A binding site that mixes charged side chains with aromatic rings poses a chemical problem: a partner must cover the greasy patches while replacing the water it strips from polar groups. Here the site belonged to a histidine phosphatase family protein from Bacillales, and the binder was a nanobody. All structures and outcomes are a model's predictions, and real binding may differ.

Target sequence: MDKIFLLRHGMRLDLEDETYWRHYARRPDDTPLSANGIKQALETAEFIKDEGIKHIFASPFFRTLQTANIIAEKLDLKVNIEYGFMEQLAEIWFSAFPEIITQEEAFEIFSNINKDYKSFVMPKFPENISKVDVFERVGKTLEHVFEHYDEPVLIVGHGASVWETTRNLWEKGRATEYPPEEYNQKMCALHKFTFQDGKWELVKSTTDHLSYIDTWS

Starting nanobody: QVQLVESGGGLVQPGGSLRLSCAASGFLSDRRVLGWYRQAPGKQRELVARFISGGRTDYADSVKGRFTISGDNAKNTVYLQMNSLKPEDTAVYYCNAQLYDYRRPTEVDNYWGQGTQVTVSS

Predicted starting complex, target first:
Amino acid sequence: MDKIFLLRHGMRLDLEDETYWRHYARRPDDTPLSANGIKQALETAEFIKDEGIKHIFASPFFRTLQTANIIAEKLDLKVNIEYGFMEQLAEIWFSAFPEIITQEEAFEIFSNINKDYKSFVMPKFPENISKVDVFERVGKTLEHVFEHYDEPVLIVGHGASVWETTRNLWEKGRATEYPPEEYNQKMCALHKFTFQDGKWELVKSTTDHLSYIDTWS
Amino acid sequence: QVQLVESGGGLVQPGGSLRLSCAASGFLSDRRVLGWYRQAPGKQRELVARFISGGRTDYADSVKGRFTISGDNAKNTVYLQMNSLKPEDTAVYYCNAQLYDYRRPTEVDNYWGQGTQVTVSS
Repeated sequence: MDKIFLLRHGMRLDLEDETYWRHYARRPDDTPLSANGIKQALETAEFIKDEGIKHIFASPFFRTLQTANIIAEKLDLKVNIEYGFMEQLAEIWFSAFPEIITQEEAFEIFSNINKDYKSFVMPKFPENISKVDVFERVGKTLEHVFEHYDEPVLIVGHGASVWETTRNLWEKGRATEYPPEEYNQKMCALHKFTFQDGKWELVKSTTDHLSYIDTWS
Repeated sequence: QVQLVESGGGLVQPGGSLRLSCAASGFLSDRRVLGWYRQAPGKQRELVARFISGGRTDYADSVKGRFTISGDNAKNTVYLQMNSLKPEDTAVYYCNAQLYDYRRPTEVDNYWGQGTQVTVSS
């Protein structure tokens, strides 16, 4: 494999319409995309449609499945639900393992879920806020992806999990360093890696494809 | 460069109500905990309520059911509605912001306001 795309989910409804979300949410920790987030996912799908992506992996949260499914529809692909790419499960953010959409519900709601894919990793709760737990689980998840997939992939995750996946790719074949400061942490930011001379190079970290840029990241 | 400005404190009779506001200026991460703390004379500063981005709230047992924390993300403002006030609620109330960076999750930027006095007296 010589090309990987990482994508943070689109803009969250709970940040744009907090009052609505607080009154109607069945699962407060599993916010869907806002209208802006849906638009971001559509713009991302158009932007990457010709990149030769053959496999999509997504975190099981509603917002990451929404983002991934919009892209999967455009690319005529399926979404592999992979718990190894879940958000950081630290006690400061969650009071328990978060209640999220079930796989059965996801099969009913989303058109492009791969029903034959089985998640490689199940994260534990709680995870240490020091990032070691997330770094290790996404690293293990990436090893399984490399062992089973030779074609370009898209991974749809969250702020912490996309960052720790970036670190896993970047540190391969390098002595120490964190990725470049140009890393774009915005919602629906796209990161393109190419494998060059035994190393993953971050060739693009961008929101240039987006008409809406969030002010929370 | 985050600055926090509290308002809404004052003198109130037992059983009364006050609404505190905390306006934040500067950049606030979506990985943030906004909260209210209080300190009575001779006591340690204690958590009253906190508001985590995404809507989760926590309360000290002593205020549960009487106080409500809320936020307006568009205005970078957090509120504390204090009902059924008691003399033991008398304290300086401080707004606090804890900001986390995904790339450095063990490092937290911690900001405090100057405080607003709440006095509940019969």

Residues are numbered sequentially along each chain, not by an antibody scheme. Every swap was made in the binder, on the running best, which at first was the starting design.

With G55A in CDR2 and D101Y in CDR3 introduced together, the predicted verdict for binding was no change. The binder's Gly55 had used its backbone to hydrogen-bond to the target's Arg22, whereas alanine only grazed that residue and Trp21. Position 101 traded a marginal contact with the target's Gln185 for one with Lys131. Neither swap was kept.

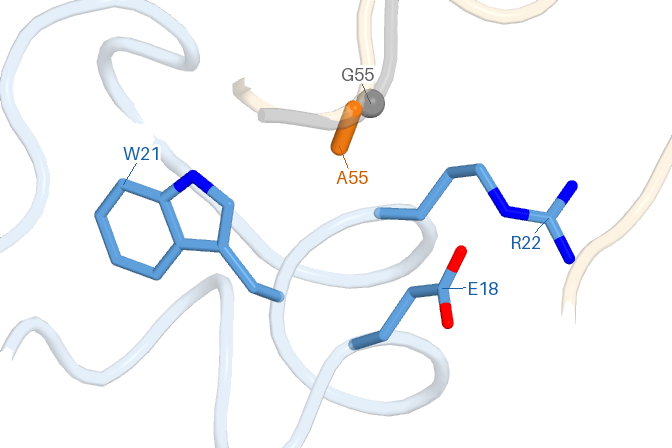
G55A near the target's Glu18, Trp21 and Arg22, with the old side chain in gray, the new one in orange and target residues in blue. Only one of the repeated predictions is pictured each time, with dashes for its possible hydrogen bonds; the text counts only contacts that most of the models share.

R56I, in CDR2, appeared detrimental to predicted binding. The binder's Arg56 had donated hydrogen bonds to the target backbone at Glu91 and Ile92. Isoleucine lay against the target's Phe94, but its side chain has no donors, which probably explains the loss. Arginine stayed.

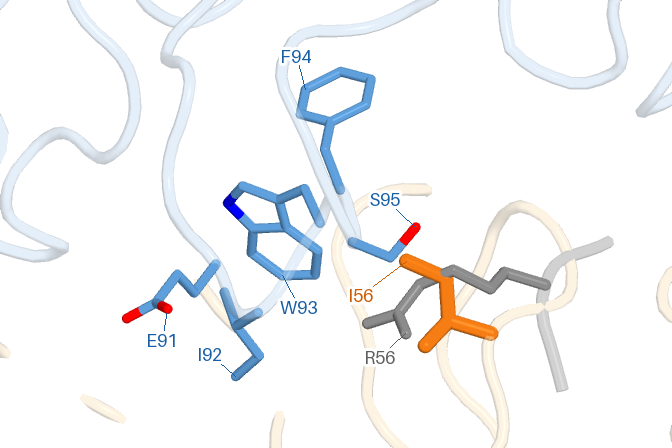
R56I beside the target's Glu91 through Ser95.

For S29R, in CDR1, the model output was improved binding. Serine and arginine alike only brushed the target's Trp216, so direct contacts do not explain the gain. Elsewhere, the binder's Phe27 picked up the target's Thr215, while contacts with the target's Met187 and Lys131 lapsed. This variant became the running best.

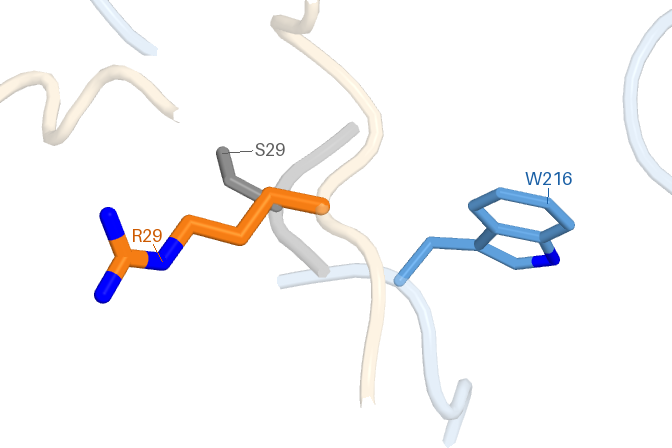
S29R near the target's Trp216.

Once the L28E variant was considered, binding was expected to fall far below the running best. The binder's Leu28, in CDR1, had only skimmed the target's Thr215 and Trp216, and glutamate skimmed Ser217. However, the binder's Phe27 and Ile52 lost their packing on the target's Thr215 and Trp93, respectively. Leucine may have supported the loop's shape in a way a charged residue could not, and it was retained.

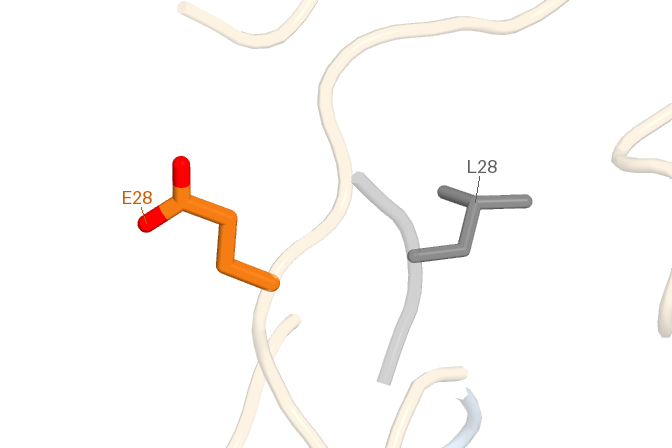
L28E, with the old binder overlaid on the new pose.

Per the model, G55R with R103M probably enhanced recognition of the target. Where glycine had hardly made contact, the binder's Arg55 formed salt bridges with the target's Asp14 and Asp29, despite the like charge of the target's Arg12 nearby. In CDR3, Met103 kept arginine's packing against the target's Trp163 and Tyr183, reached Gln185 and added a backbone hydrogen bond to Trp163. Flexible, nonpolar methionine suits aromatic neighbors, but this variant could not divide the credit. Both swaps were carried forward.

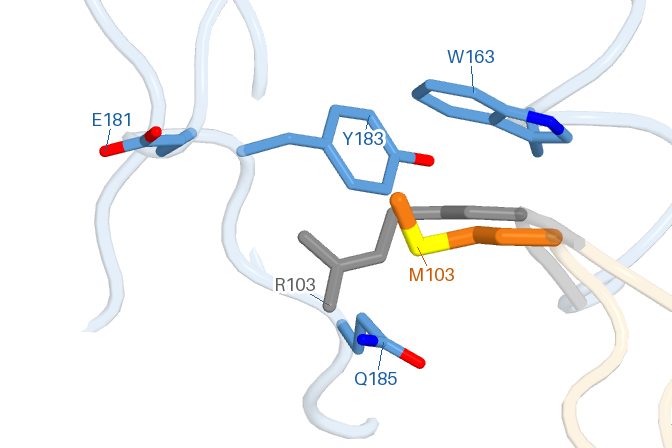
R103M among the target's Trp163, Glu181, Tyr183 and Gln185.

The predicted affinity class for P105S, in CDR3, was compromised. The binder's proline had rested on the target's Ile129 and Ser130. Serine instead made hydrogen bonds with Ser130 and Lys131, while the binder's Tyr102 lost its packing against the target's Trp163 and Gln185. Proline's rigid ring may have mattered more than the new bonds, and it stayed.

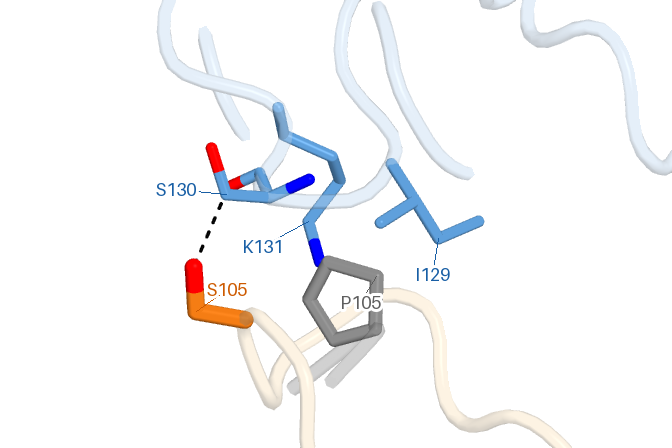
P105S beside the target's Ile129, Ser130 and Lys131.

When D30E was introduced in CDR1, the computed verdict was improvement. Glutamate preserved the salt bridge to the target's Arg8 and the backbone-to-backbone hydrogen bond with Trp216, but gave up aspartate's bridge to Arg12 and its packing on Leu15 and Trp216. The longer side chain may have let the binder settle differently, since its Val33 now met the target's Trp93 and its Thr106 met Ile129. Glu30 joined the running best.

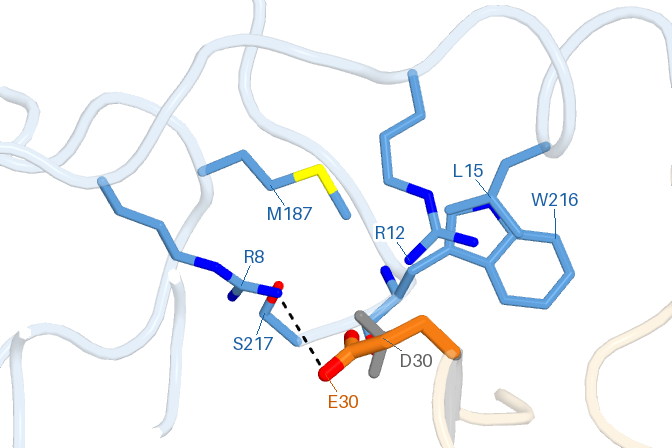
D30E with the target's Arg8, Arg12, Leu15, Met187, Trp216 and Ser217.

R56S appeared harmful to modelled binding. The binder's Arg56 had been hydrogen-bonding to the target backbone at Glu91, Ile92 and Phe94 and leaning on Ser95. Serine, polar but presumably too short, made no lasting contact. The binder's Arg55 shifted toward that stretch and lost its salt bridge to the target's Asp14. The swap was dropped.

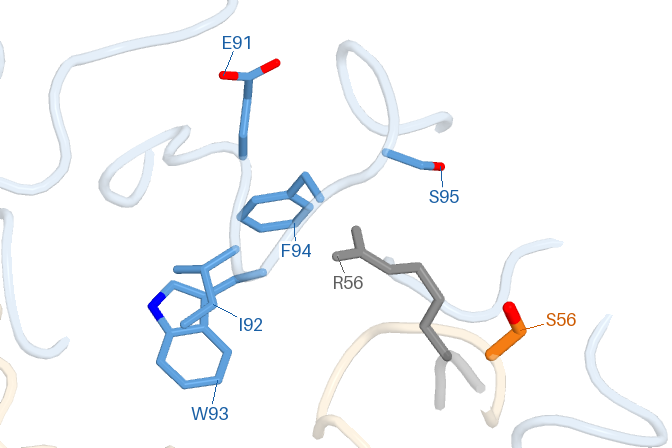
R56S beside the target's Glu91 through Ser95.

For R31V in CDR1 with Y100W in CDR3, the model output was severely impaired binding. The binder's Arg31 had formed a salt bridge with the target's Glu87, hydrogen-bonded to Gln88 and lain against Trp93, while Tyr100 covered the target's Ile92 and Trp93. The variant could not be placed reliably on the target, so its contacts were unknown. Valine cannot supply arginine's polar bonds, but either swap could have been responsible. Neither was kept.

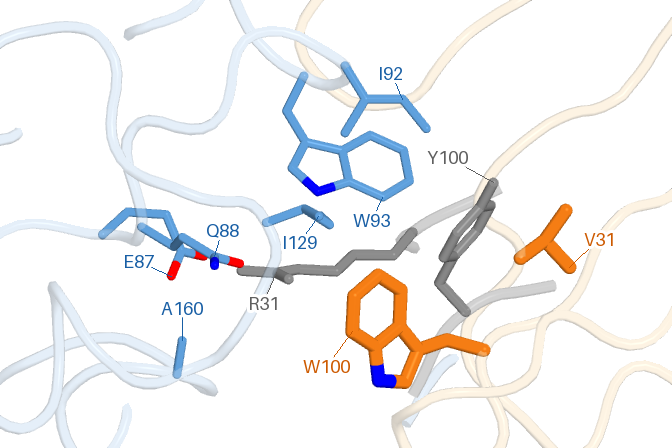
R31V and Y100W overlaid on the earlier design's pose, near the target's Glu87, Gln88, Ile92, Trp93, Ile129 and Ala160.

With the E30Q variant, binding was expected to decrease sharply relative to the running best. Glutamine kept the backbone bond to the target's Trp216 and touched Arg12 and Leu15, but the salt bridge to Arg8 became an ordinary hydrogen bond. The packing gained with D30E also vanished. Because the two side chains are nearly the same shape, negative charge was probably what counted. Glutamate remained.

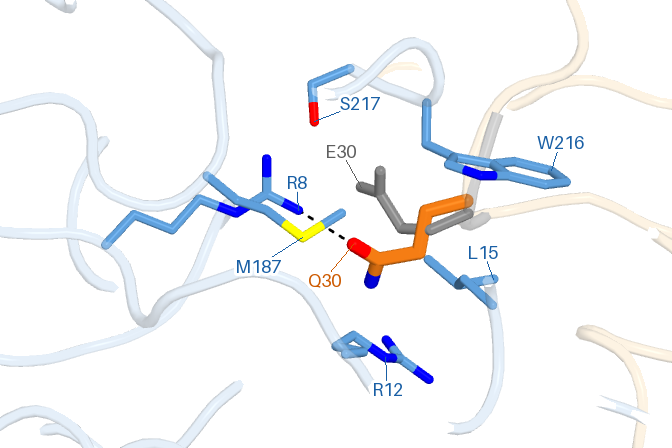
E30Q with the target's Arg8, Arg12, Leu15, Met187, Trp216 and Ser217.

Per the model, R56I on the updated running best probably impaired recognition. Isoleucine again exchanged hydrogen bonds to the target backbone for nonpolar contact with Phe94, and the binder's Arg55 lost the target's Asp14. Together with the serine variant, this suggested that position 56 needed both reach and donors. Arg56 stayed.

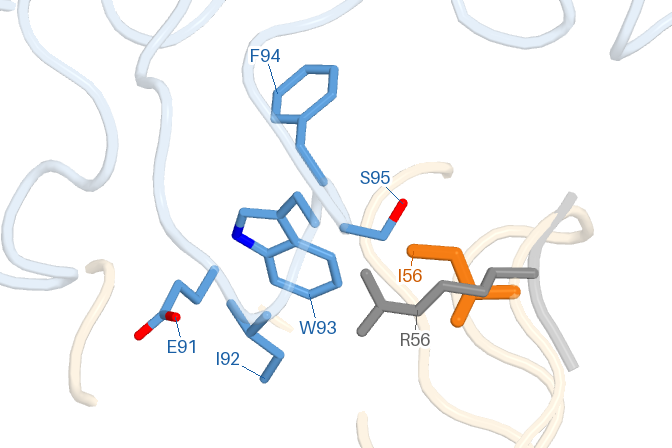
R56I in the updated design, beside the target's Glu91 through Ser95.

For L28Y, the predicted affinity class was heavily compromised. Tyrosine pressed against the target's Trp216, which leucine had only grazed, but the binder's Glu30 lost its backbone bond to that residue and Phe27 left the target's Thr215. As with glutamate here, replacing leucine seemed to unsettle CDR1. The swap was discarded.

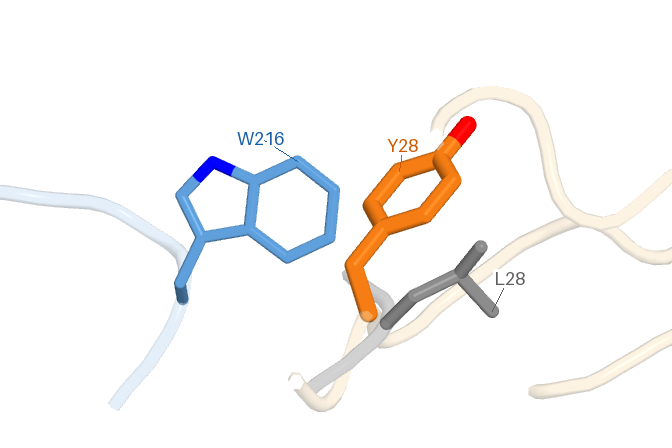
L28Y near the target's Trp216.

When R55G was introduced, the predicted verdict was major impairment. Glycine made no stable contact, forfeiting the salt bridges to the target's Asp14 and Asp29 and the packing against Pro28. This reversal isolated the binder's Arg55 as an important contributor in the current design, though it left the value of Met103 unsettled. Arginine was retained.

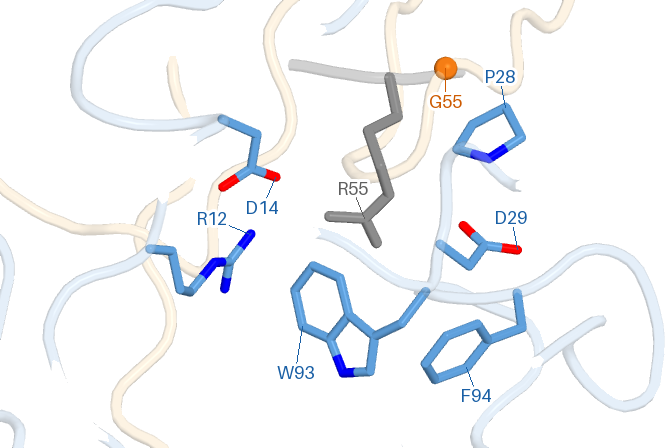
R55G with the target's Arg12, Asp14, Pro28, Asp29, Trp93 and Phe94.

V33L, in CDR1, appeared highly detrimental to computed binding. Valine had sat against the target's Trp93, whereas leucine contacted Ile92, and the binder's Met103 lost its backbone bond to the target's Trp163. Even a little extra length may have disturbed a close fit. Valine stayed.

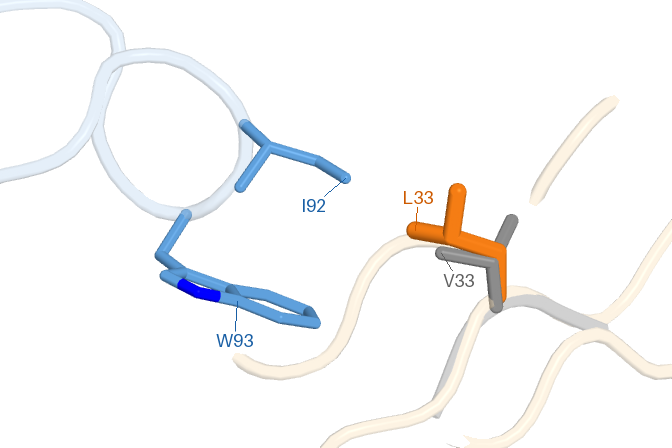
V33L beside the target's Ile92 and Trp93.

For D101E with P105A, the model output was impaired binding. The binder's position 101 remained at the fringe of the interface, while alanine lost proline's packing along the target's Ile129, Ser130 and Lys131. That echoed P105S, although the paired swaps prevented firm attribution. Both were left behind.

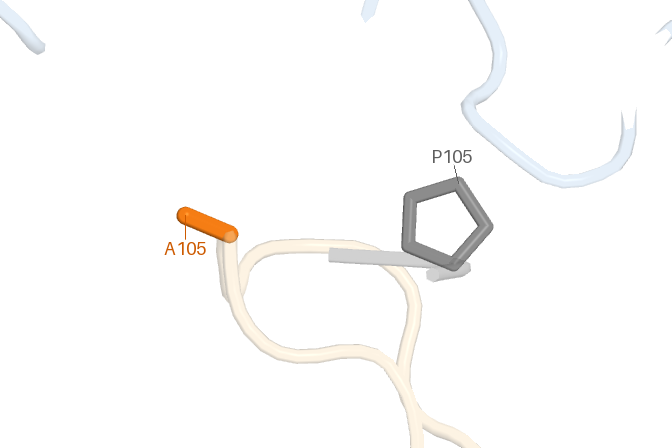
P105A, with the old binder overlaid on the new pose.

Once Y100W was considered alone, binding was expected to stay about level with the running best. Tryptophan covered the target's Ile92 and Trp93 as tyrosine had, suggesting that either ring would serve. This pointed to R31V as the likely cause of the earlier pair's steep predicted drop. Tyrosine was kept.

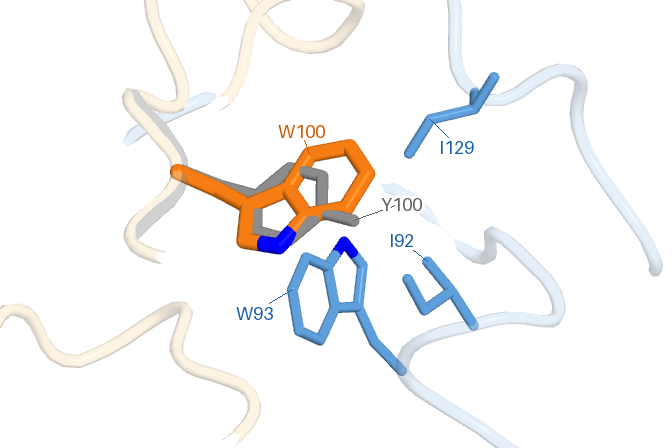
Y100W near the target's Ile92, Trp93 and Ile129.

Per the model, F27Y in CDR1 probably left recognition intact. Both rings lay against the target's Thr215, and the added hydroxyl found no evident partner. The binder's Met103 lost its backbone bond to the target's Trp163 with little apparent cost. The swap was not adopted.

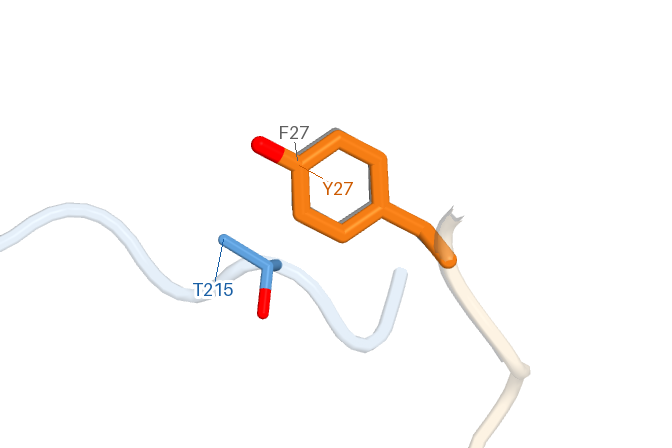
F27Y beside the target's Thr215.

The best design overall carried S29R, D30E, G55R and R103M. It was predicted to bind far better than the starting nanobody, with a confidently modelled interface.

Final nanobody: QVQLVESGGGLVQPGGSLRLSCAASGFLRERRVLGWYRQAPGKQRELVARFISGRRTDYADSVKGRFTISGDNAKNTVYLQMNSLKPEDTAVYYCNAQLYDYMRPTEVDNYWGQGTQVTVSS

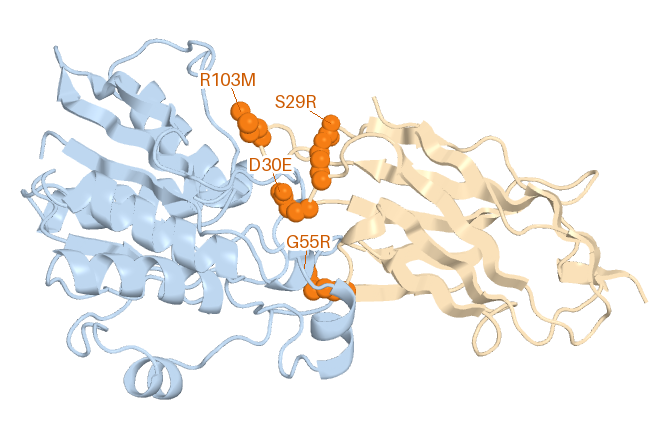
The final complex, with the target in pale blue, the binder in pale orange and side chains that differ from the start as orange spheres.

Against this target, the predictions favor well-placed charges around a snug nonpolar contact. They prefer glutamate at binder position 30 for the target's Arg8, arginine at 55 for Asp14 and Asp29, arginine at 56 for the backbone from Glu91 to Phe94 and, by inference, arginine at 31 for Glu87 and Gln88. The target's Ile92 and Trp93 suit a compact valine at binder position 33 and an aromatic ring at 100. The binder's Pro105 fits along the target's Ile129 to Lys131, and its Tyr102 and Met103 cover the target's Trp163 and Gln185, though neither of those two was varied alone. The binder's Arg29 and Leu28 are favored despite little direct contact, and position 27 accepts phenylalanine or tyrosine. The predictions argue against neutralizing position 30, removing the arginines at 31, 55 or 56, enlarging 33, replacing Pro105, or putting an acid or an aromatic ring at 28.